# Fitting a nanobody to a Streptomyces glyoxalase

Our target is a glyoxalase from Streptomyces, possibly just one domain of it. The site we are looking at combines a stretch of strand, nearby loops and a helix.

Here is the target: MTILKTYARLWTEDLDRALPLLEQLTGAQVDLRLTFHAVELAALGDFLVIAGPADERAKYAHASATVVVDDLDDLRTTLTAAGATVTTPTTAGPTGRFLYARHLDGAEIEYVEWTPELRRRLLGR

And here is our starting nanobody: QVQLVESGGGLVQVGGSLRLSCVVSGSSFGLFFVGWYRQAPGKRREMVADIYASGYIEYAGSVKGRFTISRDNAKKTSYLQMNNVKPEDTGVYYCRLDFPSRYWGQGTQVTVSS

In silico complex, binder last:
Amino acid sequence: MTILKTYARLWTEDLDRALPLLEQLTGAQVDLRLTFHAVELAALGDFLVIAGPADERAKYAHASATVVVDDLDDLRTTLTAAGATVTTPTTAGPTGRFLYARHLDGAEIEYVEWTPELRRRLLGR
Amino acid sequence: QVQLVESGGGLVQVGGSLRLSCVVSGSSFGLFFVGWYRQAPGKRREMVADIYASGYIEYAGSVKGRFTISRDNAKKTSYLQMNNVKPEDTGVYYCRLDFPSRYWGQGTQVTVSS
Repeated sequence: MTILKTYARLWTEDLDRALPLLEQLTGAQVDLRLTFHAVELAALGDFLVIAGPADERAKYAHASATVVVDDLDDLRTTLTAAGATVTTPTTAGPTGRFLYARHLDGAEIEYVEWTPELRRRLLGR
Repeated sequence: QVQLVESGGGLVQVGGSLRLSCVVSGSSFGLFFVGWYRQAPGKRREMVADIYASGYIEYAGSVKGRFTISRDNAKKTSYLQMNNVKPEDTGVYYCRLDFPSRYWGQGTQVTVSS
């Protein structure tokens, strides 16, 4: 398996307030935006911005990063063999499939496998 | 330039059915993240249905079981099938496309009469 993209997570109440500075700093534009449950998500450069009311965005605060891989099942096998704990099992999500895992050192990461079509649009255009 | 045009709104009797369409033009992107939203007079715009890139679908609780969202990427069109409509379904219905950026249509009026 291959890591395709790594996002640092950012949490904010207001996406419109957070995005202008990030656009200036990265020189990038938002290339993925969606609403999921009670939060809005925006990907920009190497950042994933999670916006919404404090109690809603707090549901996502336990993970420091979102890592996109080409093979989520192979990743899970590698992680569990290394002693990581799967804290959220493989689940259907808005961009494909995802899981959460806590590494032995305590870091928790969302791992995502995008649909082939979305991956081609974002990475292999 | 991406444009979204809703159609199919109008007057419908309580318990009746109506099908809304949203045609997307000016983009070669697929319909990866499509939503239907509605706004009643004096109220905030609310989510009705979302369909995601993965094919996952979410509905507002108030329309679940009555409304069906779908899309046809070949026609660049999203549909909202509204069945068993209620007076509270009255409002302006907007389609939304979130990828690569957020785009809104101008809306189509739905009026449910007894």

Numbering runs sequentially along each chain, with no antibody scheme. The binder's CDR1 reaches the target helix around R121, CDR2 meets target F36 and P94, and CDR3 lies against the helix and the strand around target R33.

Every structure here is predicted, and every binding outcome is inferred from those structures, with nothing measured. We compare each variant with the current lead, the best design so far.

## CDR1 and CDR2 across the site

Now, when it comes to F32P with F33L, predicted binding gets much worse. Binder F32 rests against target E117 and R121, while binder F33 sits among target L32, L34, P94, T95 and L118. Without both rings, the nanobody has no reliable placement. Lost packing or a proline-constrained backbone could be responsible, and we keep the starting design.

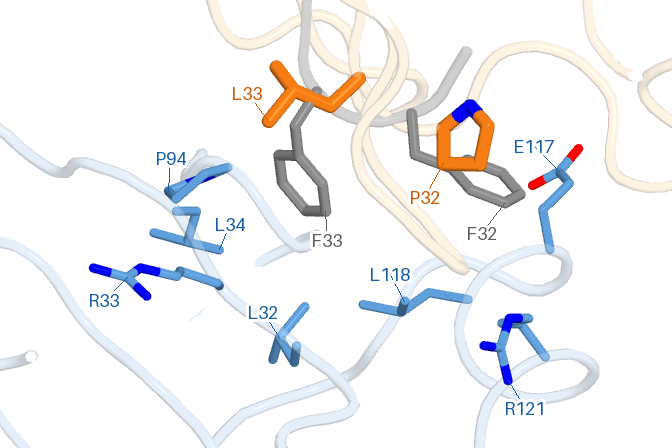
F32P and F33L near target L32, L34, P94 and R121, with old side chains gray, new ones orange and target residues blue. In every panel, a dashed line is a polar contact in that particular model; the discussion ignores those that don't recur across predictions.

The Y52A and E58Q variant's predicted engagement with the target intensifies. Alanine 52 keeps target P94 but gives up F36 and a hydrogen bond to the T35 backbone. Where glutamate 58 bonded to target H37, glutamine bonds to the backbones of T35 and H37 and leans on F36, apparently taking over the tyrosine's duties. Binder Y56 also gains target A92 and G93, while binder S28 and F29 leave target R121. This becomes the current lead.

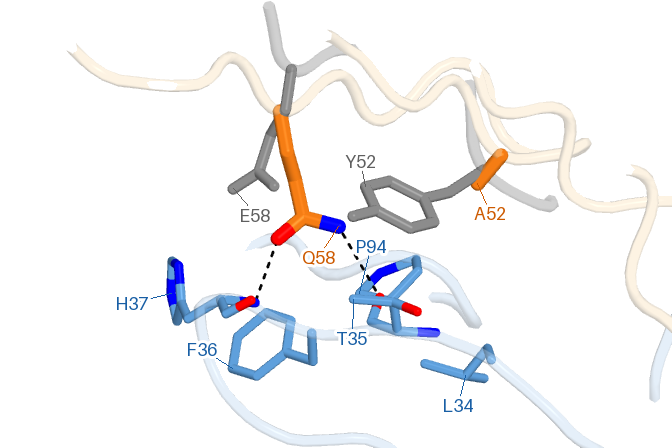
Y52A and E58Q beside target T35, F36, H37 and P94.

What is modeled next is Y56V with Q58L, and it appears to impair binding severely. Binder Y56 spans target F36, A92, G93 and P94, and binder Q58 bonds to the target backbone. Valine has less reach, and leucine's side chain cannot hydrogen-bond, so either might explain why no convincing complex emerges.

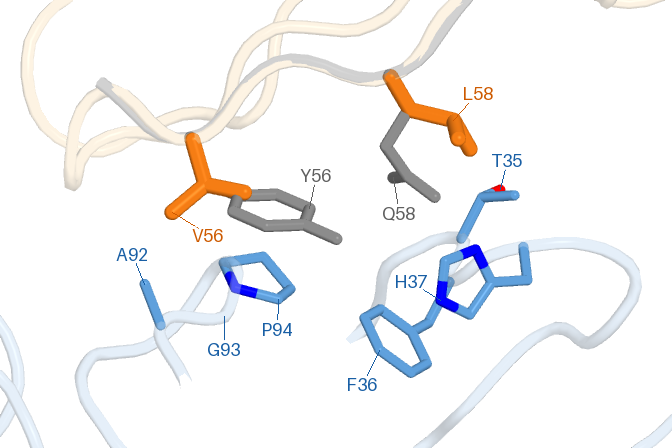
Y56V and Q58L laid onto the earlier design's pose, near target T35, F36, H37 and P94.

## The strand and the P94 loop

A note on P100A: it improves predicted affinity. In CDR3, alanine touches target D31 just as proline did, but neighboring binder F99 gains a backbone-to-backbone hydrogen bond with target R33. Removing the proline ring probably lets the loop line up with the strand. We carry this change forward.

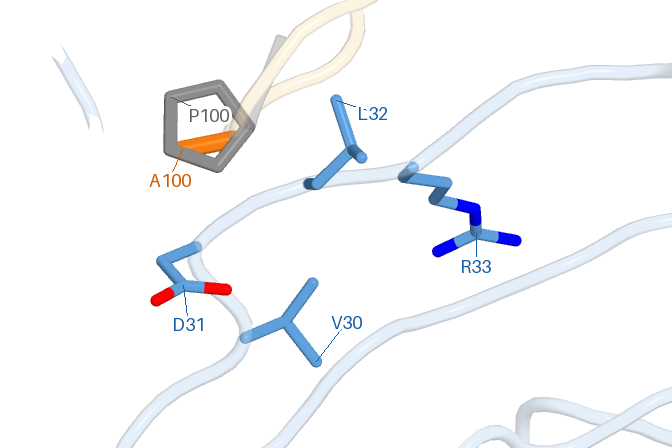
P100A alongside target V30, D31, L32 and R33.

When it comes to F33H with Y56R, modeled binding gets far worse. In the current lead, binder F33 contacts target L32, L34 and P94, and binder Y56 lies against target F36 and the P94 loop. These largely nonpolar surfaces may suit histidine and arginine poorly, and the variant cannot be placed with confidence.

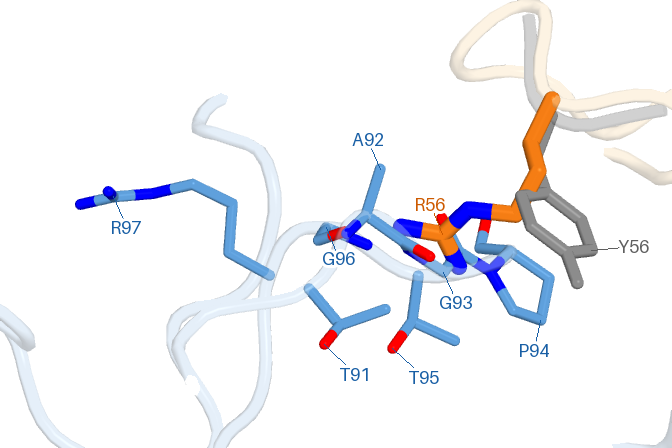
Y56R superimposed on the earlier design's pose, beside target A92, G93, P94 and R97.

The Q58S and A100K variant's engagement is expected to fade sharply. Serine only grazes target H37, losing glutamine's backbone bonds and its contact with target F36. Lysine, like alanine, touches target D31, with no salt bridge despite the opposite charges. Meanwhile, binder F32 replaces binder L31 against the helix. Serine's short reach is a plausible cause, though we cannot separate the two changes.

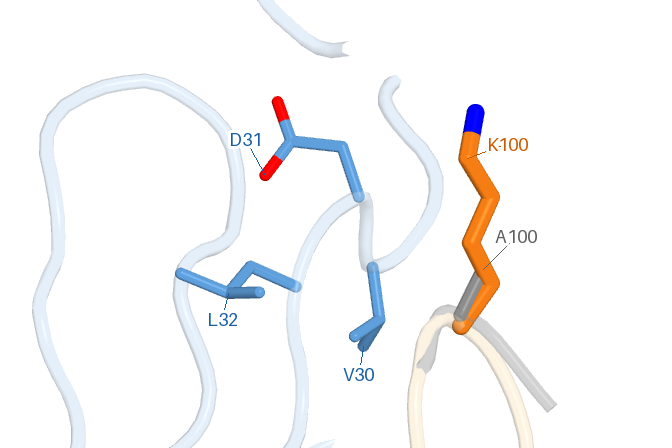
A100K next to target V30, D31 and L32.

What is modeled here is Y56I, and it appears to impair binding greatly. With this change alone, the nanobody has no dependable pose. I read that as a matter of shape: isoleucine is hydrophobic, but its branched side chain probably cannot lie across target F36, A92, G93 and P94 as the flat ring does.

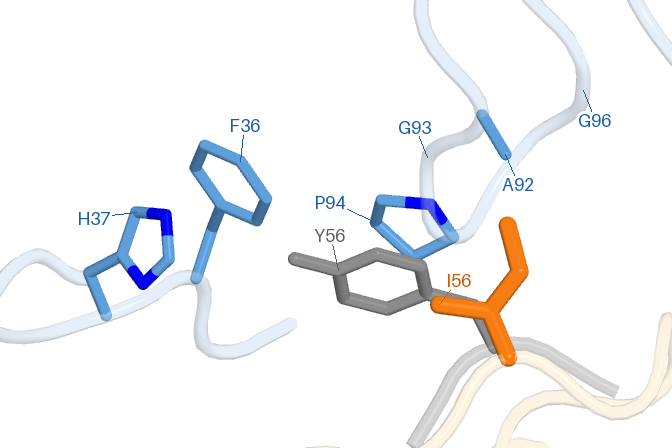
Y56I laid onto the earlier design's pose, with target F36, A92, G93 and P94.

A note on Y56R with D98Y: the pair greatly weakens predicted affinity. We again remove the ring beside target P94, and we put a bulky residue where binder D98 meets target R33. No trustworthy arrangement results, so we cannot say how much each contributes.

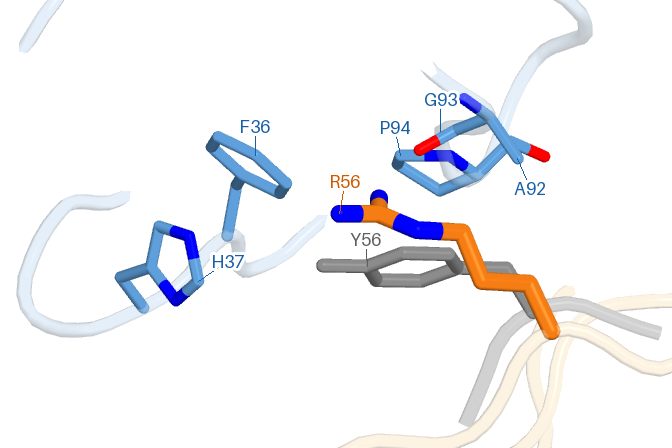
Y56R placed on the earlier design's pose, near target F36, H37 and P94.

Now, with A53G and S101K, predicted binding gets better. Neither position 53 in CDR2 nor position 101 in CDR3 touches the target consistently, before or after, so the contacts do not explain the gain. Both changes join the current lead.

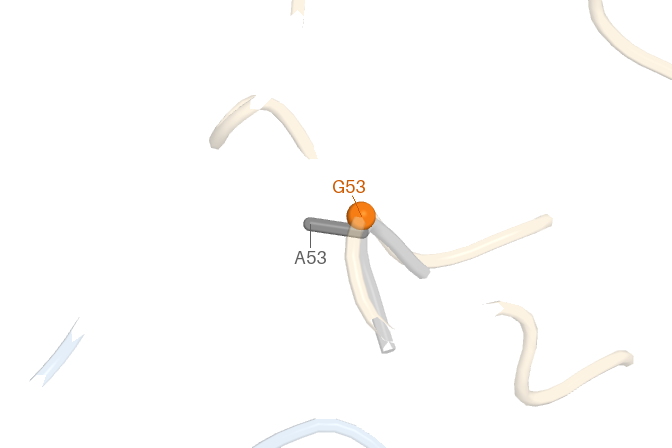
A53G, with no target residue close enough to be drawn.

## Between the strand and the helix

The F99Y variant's computed engagement fades. Binder F99 nestles among target L32, L118, R121 and L122. Tyrosine retains L32, L118 and the backbone bond to target R33, but loses R121 and L122. The added hydroxyl may be awkward to accommodate in this leucine-rich patch, and phenylalanine stays.

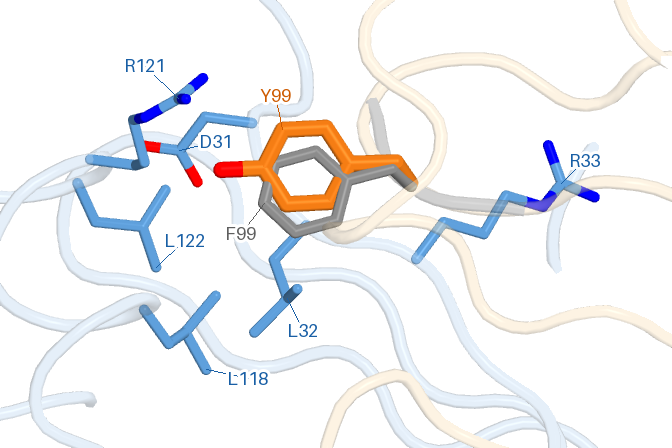
F99Y among target L32, R33, L118, R121 and L122.

What is modeled in this case is F33L with F99W, and it appears to impair binding badly. Leucine 33 keeps target L34 but loses L32 and P94. Tryptophan preserves the packing at 99, yet the backbone bond to target R33 disappears. Binder D98 and R102 also leave that arginine, and binder Y37 loses its bond to target T35. A smaller residue at one spot and a larger one at the other may unseat the binder from the strand.

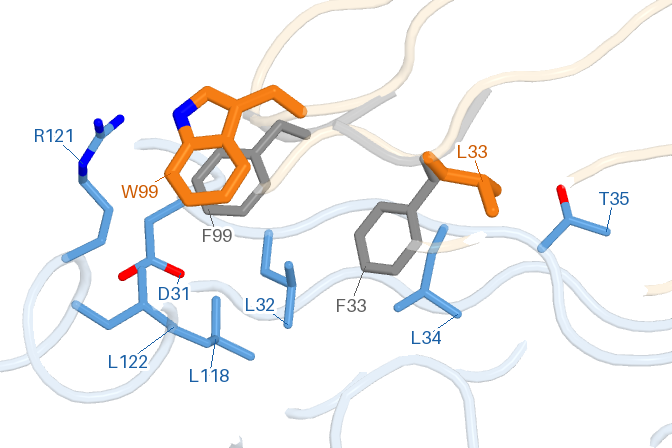
F33L and F99W with target L32, L34, L118, R121 and L122.

A note on Y56F with F99I: it weakens predicted affinity. Phenylalanine 56 keeps all of the tyrosine's packing partners. Isoleucine 99 holds target R121 and the R33 backbone bond, but loses target L32, L118 and L122. That points toward position 99, although the missing hydroxyl at 56 could matter too.

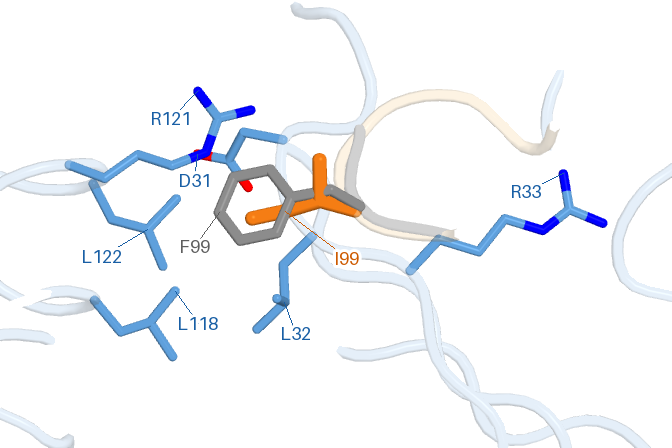
F99I near target L32, L118, R121 and L122.

When it comes to Q58Y with F99L, predicted binding stays about where it was. Tyrosine 58 trades glutamine's backbone bonds and target F36 contact for packing against target H37. Leucine 99 keeps only the backbone bond to target R33. Elsewhere, binder F33 gains target T95 and binder Y56 bonds to target H37, which may compensate. So lost packing at 99 does not always mean a net cost. The current lead is unchanged.

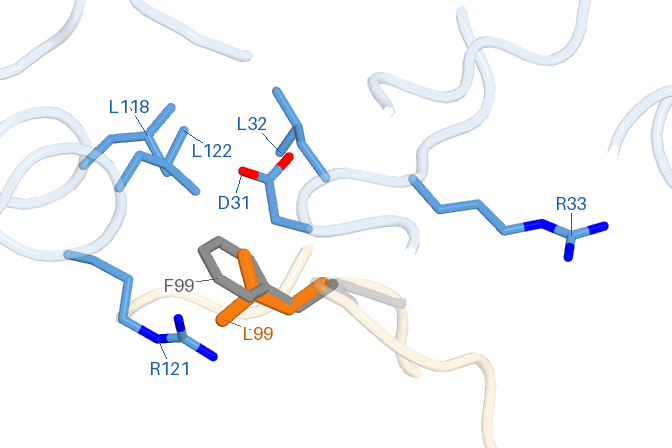
F99L beside target L32, R33, L118 and R121.

## Around target T35, F36 and E40

The F32A and D98Q variant's engagement is predicted to intensify. Binder position 32 has no persistent contact in either design. At 98, glutamine keeps aspartate's contact with target R33, adds a hydrogen bond to T35 and removes a negative charge near target E40. Binder A100 gains a backbone bond to target R33, while binder Y37 loses its bond to T35. Relief of repulsion is a reasonable explanation, but neither change is tested alone. We carry both forward.

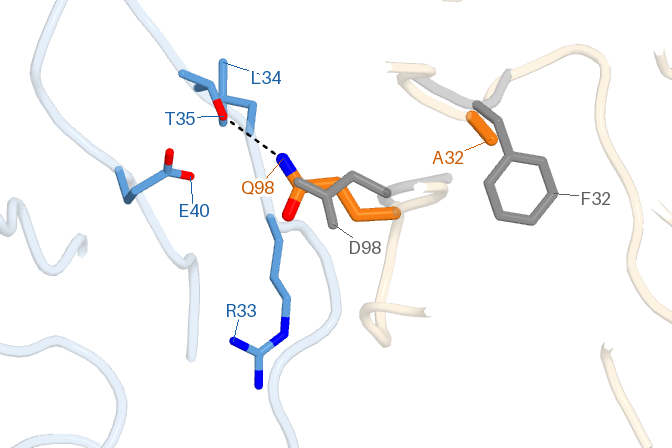
D98Q and F32A with target R33, L34, T35 and E40.

What is modeled now is F99M with R102N, and it appears to impair binding. Methionine keeps target R121 and the R33 backbone bond but loses the surrounding leucines. Asparagine 102 gives up a salt bridge with target D16, instead touching target R33 and bonding to E40. Binder Q98 gains hydrogen bonds, while binder A100 loses its own. The new polar contacts apparently fall short of replacing what is lost.

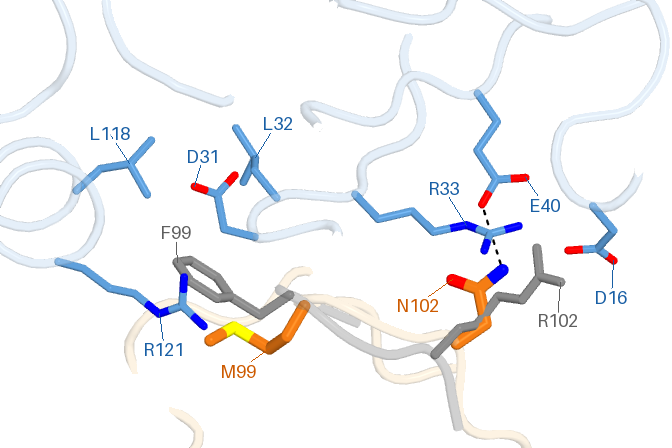
F99M and R102N near target D16, R33, E40, L118 and R121.

A note on Y56D: it weakens predicted affinity. Aspartate still touches target G93 and P94 but no longer reaches F36 or A92, again suggesting that the ring's breadth matters. The contacts do not tell us why it is tolerated better than isoleucine.

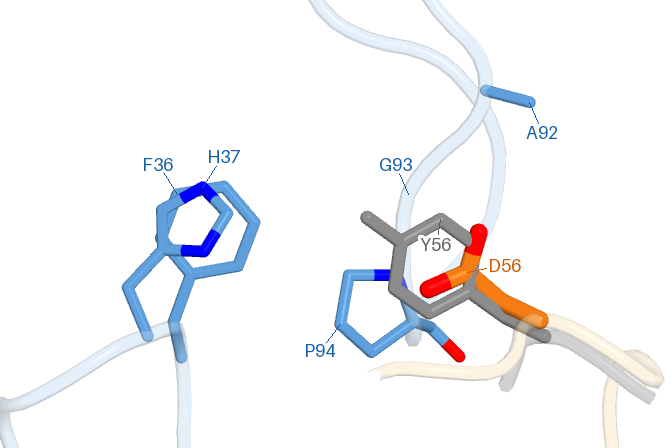
Y56D beside target F36, A92, G93 and P94.

## The whole interface

The best design overall carries F32A, Y52A, A53G, E58Q, D98Q, P100A and S101K. It is predicted to bind far better than the start, with a confidently modeled interface.

Here is its sequence: QVQLVESGGGLVQVGGSLRLSCVVSGSSFGLAFVGWYRQAPGKRREMVADIAGSGYIQYAGSVKGRFTISRDNAKKTSYLQMNNVKPEDTGVYYCRLQFAKRYWGQGTQVTVSS

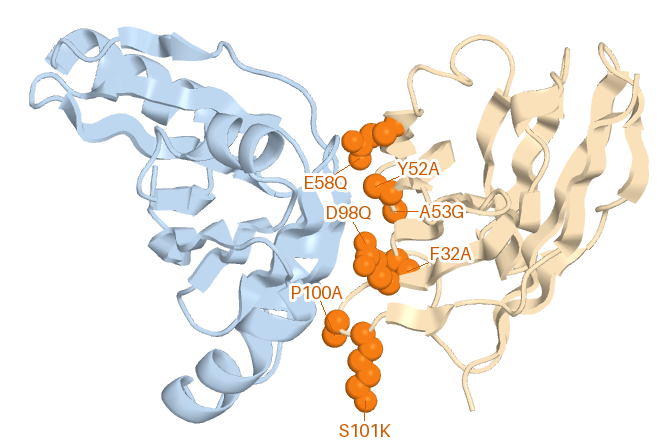
The final complex, with the target pale blue, the binder pale orange and side chains that differ from the start as orange spheres.

So what does this target want? The predictions favor aromatic rings on its nonpolar patches: binder F33 against target L32, L34 and P94, binder Y56 across target F36 and the P94 loop, and binder F99 between strand and helix. Leucine at 99 breaks even in the company of Q58Y.

Along the strand, they favor neutral hydrogen-bonding side chains, with binder Q58 and Q98 both reaching target T35, though each arrives with a partner change. They also favor alanine over proline at binder position 100, where the loop's backbone meets target R33. Alanine suffices at 52 alongside Q58, and the best design retains binder R96 bonded to target T35 and binder R102 paired with target D16.

The predictions argue against branched or charged residues at binder position 56 and against tyrosine at 99. Less directly, since the evidence comes from paired changes, they discourage replacing binder F33, putting serine or leucine at 58, or using tryptophan, isoleucine or methionine at 99.